User: The target is an NAD(P)H-dependent oxidoreductase from Nocardioides.

Target sequence: MKIAVIVGSTRPQRRGSGVGAWIMTQAQEHPGAEFTLLEVADFDLTATYEQRTDKSYEEPTTQRWSDVVDAFDGYVFVTPEYNHGLPAPFKNAVDLLYAEWSGKAVALVGYGTLGAARSVEQWRGVVANLGLVGVGQAVHLQTAEDFDGDELRPPARRVDDTASVLRQLLALTAKLRS

Starting minibinder: GDERARRVREARREFRIALYAYENSLEWIDELDDDDDDDDDRRRRRRRSRRADERILRLYARLLRRAWRRYRRALRS

Structure prediction before any mutation:
């Protein structure tokens, strides 16, 4: 079973890569699944929407993104909160695809002052509409509680929360695959 | 013919996924209703979490109804 940890931030001085790397370390406790870290910034995506339902795109960057995303059975979305909402580059990456998402599981990991609480809530509607099945519990990494400066230093309860979310994601992914 | 059969299969698949998502969200909300009222912080957190879950539950219910209508329409075509 293959899980993609997708980091949606593209800001130059970003915590998202660190959160993604941390999720990858937590994933080592779940040997029944293969986790892969993906950064949206690495795909050079355009905003040219083709409205395809057959996973066949004329834009080469979209086709490469489709081929990568479609290969996974489930996802972890690692998301900041920009201006009280979900980040535009991540939303664009998700909106470019359609059939690749349906019938798979997703877990949400937010980070920021309030752990991206409002961004996570917006993502729940987006992923549901695309036919993703969301883990009800989300991880919220808060600046004051989970970071020491720029370094991610979550307390034990956050580690426990993350382990619970990852277990639920894998269980849900397994059910959707059967 | 083949086009009709494909539409039926796709609509059935969409319906199955929507049903699964809805049932999953119901189970999650039921777990939140097991409430311990000894701690005001815990009660306040559960109330906020419950409201957010009820909004997403209503979305899943609407998506399920839409998928059901599409599936029934595909069967009748």
């Amino acid at each position: 079973m293959k899980i993609a940890v997708i980091v949606g931030s593209t800001r130059p001085q970003r915590r998202g890569s660190g959160v993604g790397a941390w999720i990858m370390t937590q994933a080592q406790e779940h040997p029944g699944a293969e986790f892969t870290l993906l950064e949206v910034a690495d795909f050079d995506l355009t905003a040219t929407y083709e409205q395809r339902t057959d996973k066949s795109y004329e834009e080469p960057t979209t086709q490469r993104w489709s081929d990568v995303v479609d290969a996974f059975d489930g996802y972890v979305f690692v998301t900041p909160e920009y201006n009280h909402g979900l980040p535009a580059p991540f939303k664009n990456a998700v909106d470019l695809l359609y059939a690749e998402w349906s019938g798979k599981a997703v877990a949400l990991v937010g980070y920021g002052t309030l752990g991206a609480a409002r961004s996570v809530e917006q993502w729940r509607g987006v992923v549901a509409n695309l036919g993703l099945v969301g883990v009800g519990q989300a991880v919220h990494l808060q600046t004051a509680e989970d970071f020491d400066g720029d370094e991610l230093r979550p307390p034990a309860r956050r580690v426990d929360d993350t382990a619970s979310v990852l277990r639920q994601l894998l269980a849900l992914t397994a059910k959707l695959r059967s | 013919g083949d086009e009709r059969a494909r539409r039926v299969r796709e609509a059935r698949r969409e319906f199955r996924i929507a049903l699964y998502a809805y049932e999953n969200s119901l189970e999650w909300i039921d777990e939140l209703d097991d409430d311990d009222d000894d701690d005001d912080d815990r009660r306040r957190r559960r109330r906020r979490s419950r409201r957010a879950d009820e909004r997403i539950l209503r979305l899943y219910a609407r998506l399920l109804r839409r998928a059901w209508r599409r599936y029934r329409r595909a069967l009748r075509s």

All structures and outcomes here are computed, not measured, with each effect judged by comparing the scores of predicted interfaces.

What does Y60F do to the binder?

Reply: It underperforms the starting design by a wide margin in silico. Y60, on the binder's second helix, rests against target A128 and hydrogen-bonds to the backbone of target G134. Phenylalanine keeps the ring but lacks the hydroxyl, and the mutant cannot be placed reliably, suggesting that this polar anchor matters. The start remains the working design.

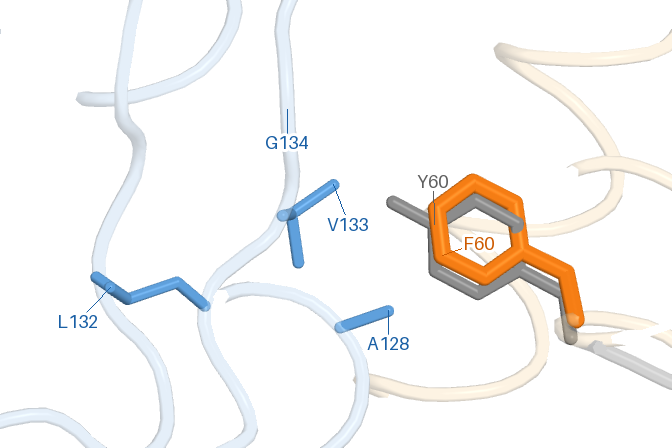
Y60F near target A128, L132, V133 and G134, with the old side chain gray, the new one orange and target residues blue. Throughout, dashed lines are the polar contacts of just the one model drawn; the description keeps to bonds found in a majority of the models.

User: What about A21V/A52I?

Reply: This mutant is far inferior by the score and is dropped. A21, on the first helix, sits against target V133, while A52, on the second, grazes target E121. No dependable complex emerges with the larger, branched side chains. Crowding is plausible, but neither substitution can be singled out.

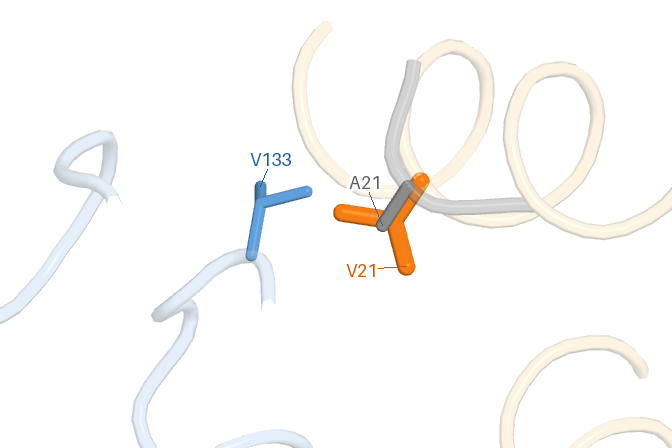
A21V beside target V133, with the mutant laid onto the earlier design's pose.

User: And L63I?

Reply: The score is essentially unchanged. Either isomer touches target A128 from the second helix, so this contact seems indifferent to where the side chain branches. L63 stays.

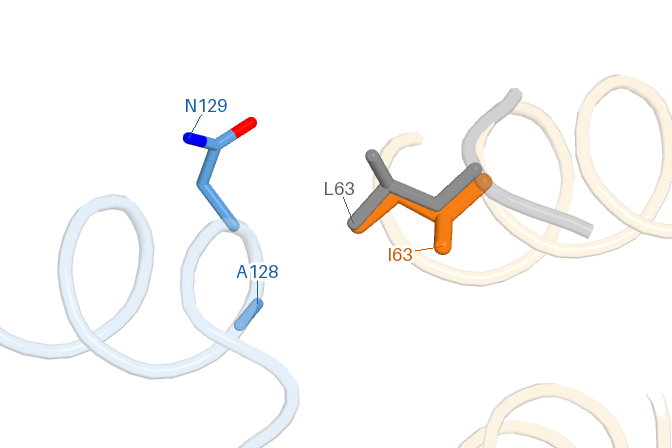
L63I beside target A128 and N129.

User: How does I17Q/R55G fare?

Reply: It underperforms badly in silico and is discarded. Binder I17 lies against target G103, and binder R55 only brushes target E121. The mutant's placement is too uncertain to read contacts from. Glutamine makes a nonpolar contact polar and glycine can loosen a helix, so either or both could be responsible.

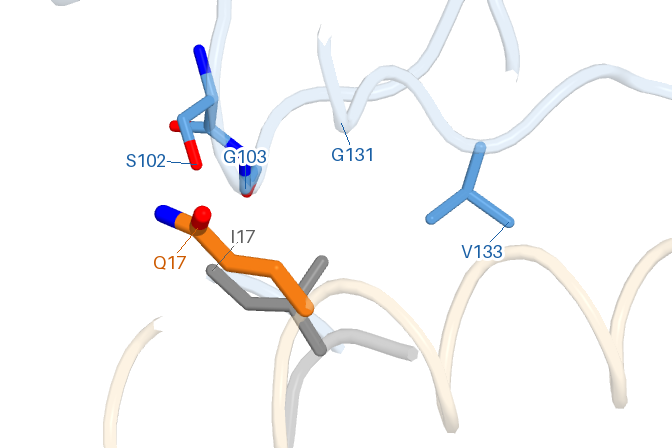
I17Q near target S102, G103, G131 and V133, with the mutant laid onto the earlier design's pose.

User: What happens with Y20I?

Reply: The mutant is superior by the score and becomes the working design. Y20, on the first helix, lies across target L172, K175 and L176, and isoleucine keeps K175 and L176. Binder N24 now reaches L172, while binder R16 gains hydrogen bonds to the backbones of target K175 and S178. A compact aliphatic group may let its neighbors settle closer to this target helix.

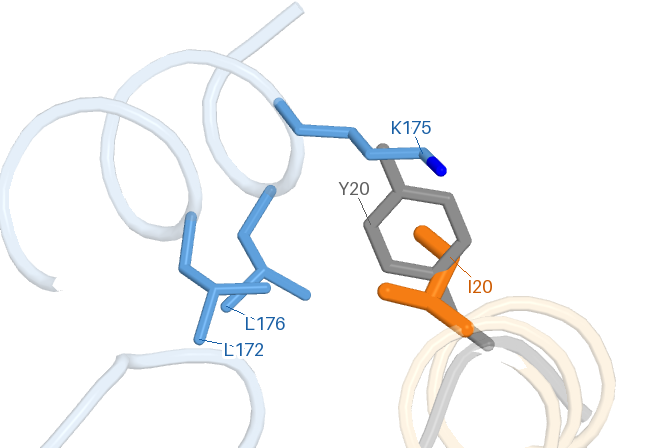
Y20I against target L172, K175 and L176.

User: What does I17V/R55Y give?

Reply: It ties with the working design in silico and is not kept. Valine retains target G103 and adds L176. Binder R55, which by now forms a salt bridge with target E121, becomes a tyrosine with no lasting contact, and binder W28 trades target Q137 for R124. The bridge may be dispensable, or gains and losses may cancel.

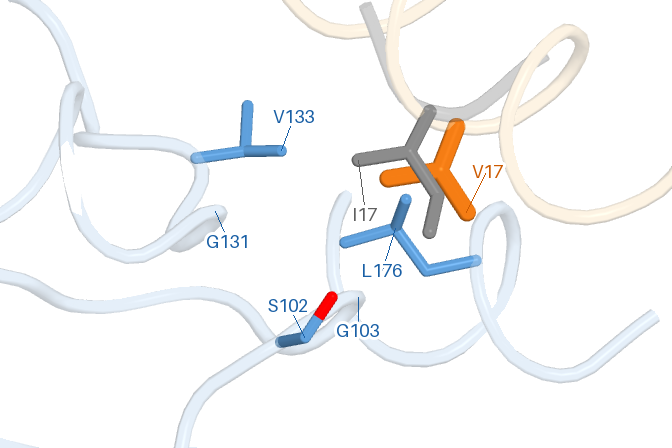
I17V among target S102, G103, G131, V133 and L176.

User: And A52V/I56N?

Reply: This pair outperforms the working design in silico, and both are carried forward. Valine makes real contact with target E121, which alanine only skimmed, and asparagine stays against target R124, as isoleucine did. Binder W28 also gains a hydrogen bond to the backbone of target G136. Fuller packing at 52 and a polar group beside the arginine could each help, but their shares are unknown.

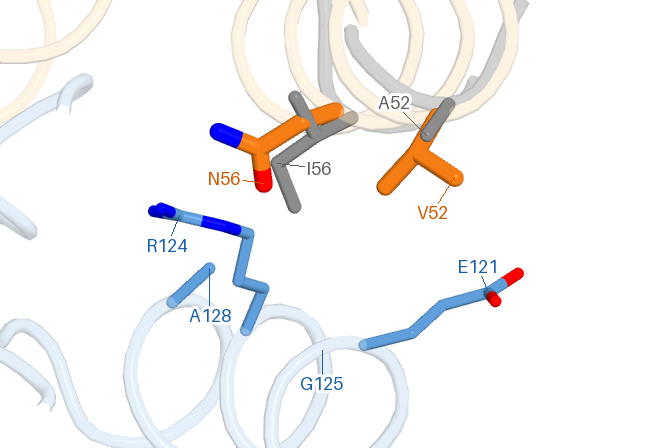
A52V/I56N facing target E121, R124, G125 and A128.

User: What is the effect of A21G?

Reply: It is inferior by the score, so A21 stays. Without the methyl group, contact with target V133 nearly vanishes. Hydrogen bonds from binder R16, N24 and W28 to target S178, G134 and G136 also go, despite new contacts with target S102 and G131. Alanine probably both fills a small space and steadies the helix.

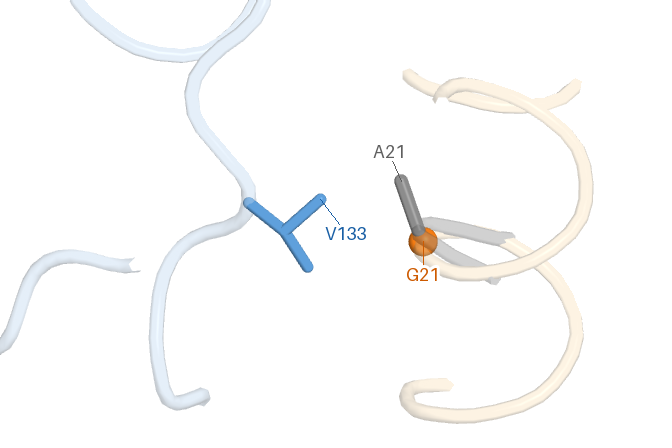
A21G beside target V133.

User: How about D40K/R48M?

Reply: The mutant outperforms in silico and takes over as the working design. Position 40 makes no persistent target contact as either residue, whereas methionine at 48 finds target A117, which arginine did not engage. The binder repositions: its R42 forms a salt bridge with target D161 and its R45 meets target H140, though its D41 comes near the like-charged target E145. It gives up contacts with target S102 and G103, and the hydrogen bond to G136. A nonpolar side chain plausibly suits A117, but the charge reversal at 40 may contribute too.

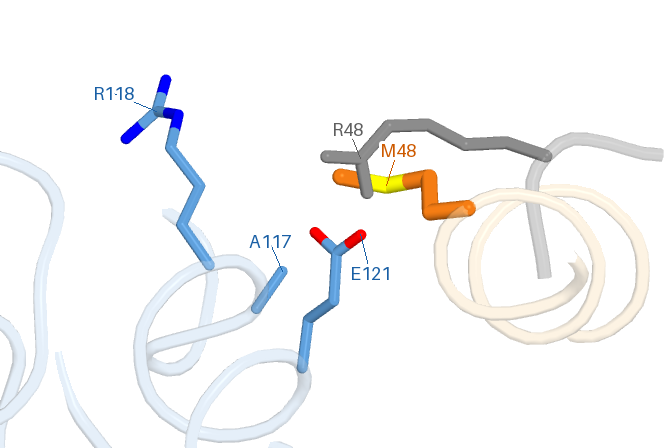
R48M near target A117, R118 and E121.

User: What does I17V do alone?

Reply: The score holds about level. In the new arrangement binder I17 leans on target L176, and valine does the same, so the extra carbon appears unnecessary. The working design keeps I17.

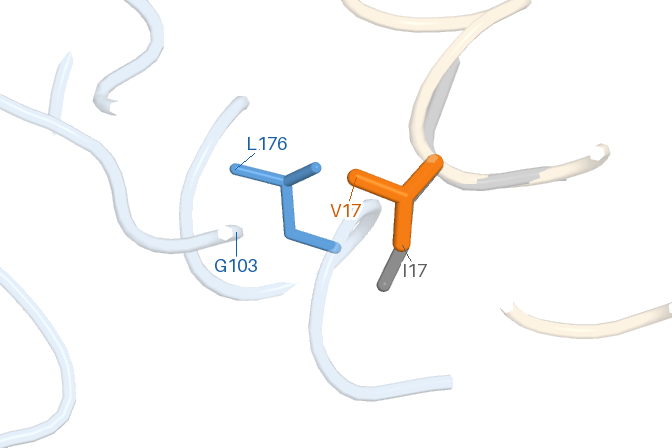
I17V near target G103 and L176.

User: And N24V?

Reply: It is greatly inferior by the score and is set aside. Binder N24 nestles against target V133 and L172 and hydrogen-bonds to the backbone of target G134. Valine keeps only L172, and the binder moves toward target S102 and G103, losing its contacts with L176 and H140. The amide likely fixes the first helix in place through a bond that valine's side chain cannot make.

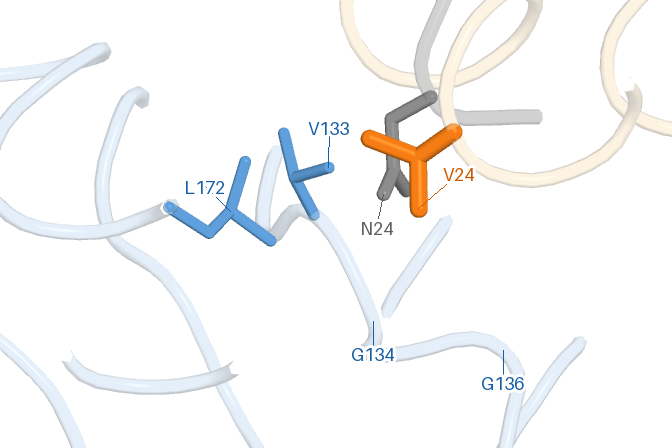
N24V among target V133, G134, G136 and L172.

User: What about I17V/A18N?

Reply: It neither outperforms nor underperforms appreciably in silico, and is not adopted. Valine again preserves the contact with target L176, and position 18 stays out of the interface as either residue. A new hydrogen bond from binder R13 to the L176 backbone brings no evident benefit.

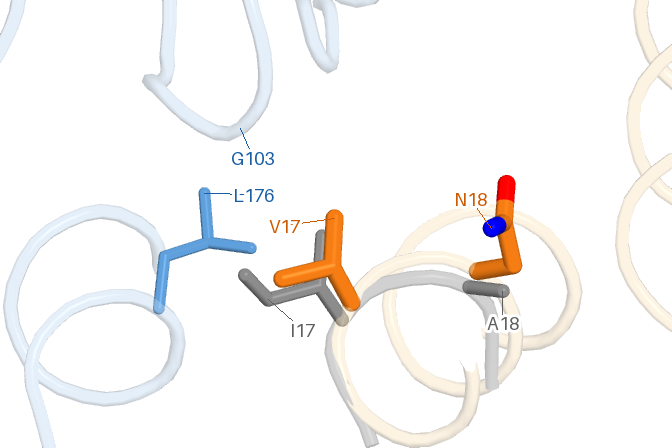
I17V/A18N with target G103 and L176.

User: How does I17V/L63H compare?

Reply: The two are about equal by the score, so the working design stands. Valine still touches target L176. Binder L63 no longer has a stable partner on the target, and histidine finds none, which probably explains the tolerance.

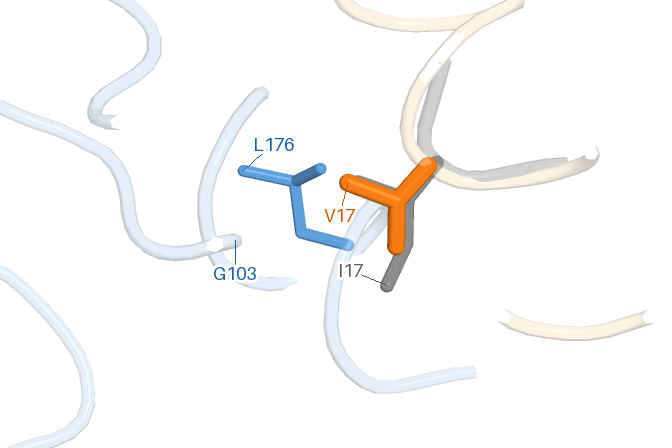
I17V near target G103 and L176.

User: What comes of L59P?

Reply: The mutant underperforms severely in silico and is not retained. Binder L59 covers target A128, which proline hardly reaches. The binder sits differently, and its R42 and R45 lose target D161 and H140. Proline lacks the backbone NH that a helix relies on, so distortion of the second helix may matter as much as the lost packing.

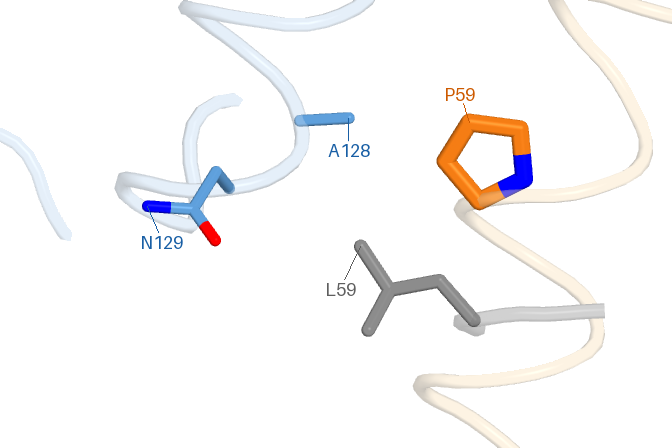
L59P beside target A128 and N129.

User: And D53A/N56M?

Reply: By the score it is a draw, and neither is kept. In the working design, binder D53 forms a salt bridge with target R124, while binder N56 hydrogen-bonds to that residue's backbone and touches target A128. Alanine loses the bridge, and methionine simply lies against R124. The binder shifts, gaining target S102 and G103 but losing L176 and D161. These exchanges may offset each other, and the polar links to R124 do not appear essential.

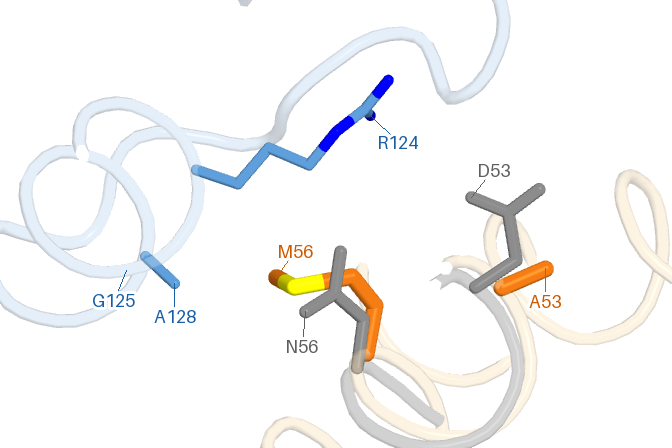
D53A/N56M near target R124, G125 and A128, with the old binder laid onto the new pose.

User: What does S49Y do?

Reply: It underperforms in silico, so S49 remains. The serine tucks against target R124, whereas tyrosine reaches target A117 and H140 and hydrogen-bonds to the backbone of target L114. The binder is displaced, gaining target S102 and G103 but losing L176 and the salt bridge to D161. The ring may be too bulky for the existing fit, though D53A/N56M makes similar trades without penalty, so the contacts only partly explain this.

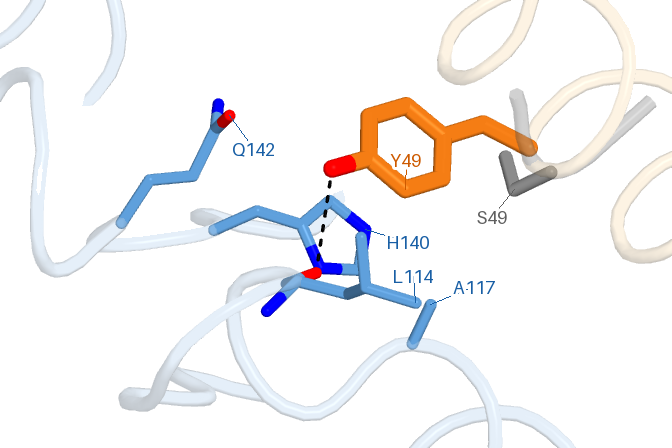
S49Y near target L114, A117, H140 and Q142, with the old binder laid onto the new pose.

User: What about R16K?

Reply: The score scarcely moves, and R16 is retained. Binder R16 hydrogen-bonds to target S178, including its backbone, and to the backbone of target K175. Lysine keeps the S178 bonds and loses K175, suggesting that either long, positive side chain serves.

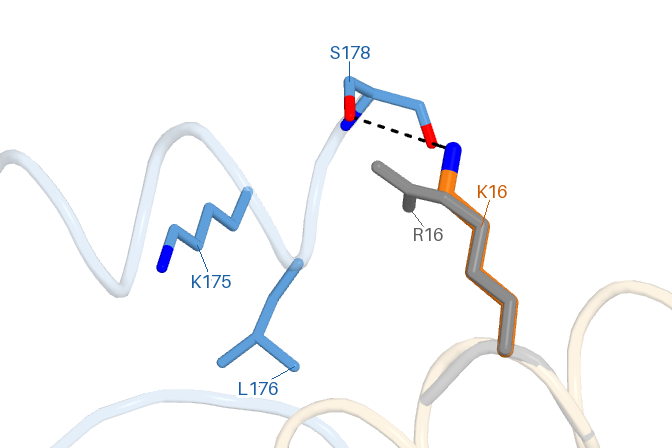
R16K near target K175, L176 and S178.

User: Which design is best overall, and what does this target want?

Reply: The best carries Y20I/D40K/R48M/A52V/I56N. It is far superior to the start by the score, and its interface is predicted with confidence.

Final sequence: GDERARRVREARREFRIALIAYENSLEWIDELDDDDDDDKDRRRRRRMSRRVDERNLRLYARLLRRAWRRYRRALRS

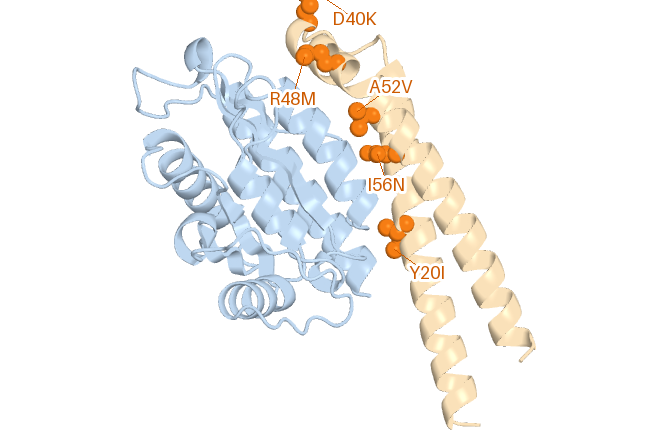
The whole final complex, with the target pale blue, the binder pale orange and side chains that differ from the start as orange spheres.

The predictions favor polar anchors to the target's loop backbone, surrounded by closely fitting nonpolar groups. Binder N24 bonds to target G134, and binder Y60 now bonds to target L132. Replacing either with a similar nonpolar residue is very costly in the models.

On the binder's first helix, they favor isoleucine over tyrosine at 20 against target K175 and L176, and alanine at 21 against target V133. Isoleucine or valine suits 17, and arginine or lysine at 16 reaches target S178. Binder W28 covers target G136 and Q137, though no mutant tests it.

On the second helix, the favored combination puts M48 on target A117, a small S49 by target R124, V52 on target E121 and R124, and N56 and L59 on target A128. M48, V52 and N56 each arrive with another substitution, so their individual worth is uncertain. Binder positions 18 and 63 look tolerant, and the salt bridges from 53 and 55 seem optional.

The predictions argue against glycine at 21, tyrosine at 49 and proline at 59, against the pairs A21V/A52I and I17Q/R55G, and against giving up the amide at 24 or the hydroxyl at 60.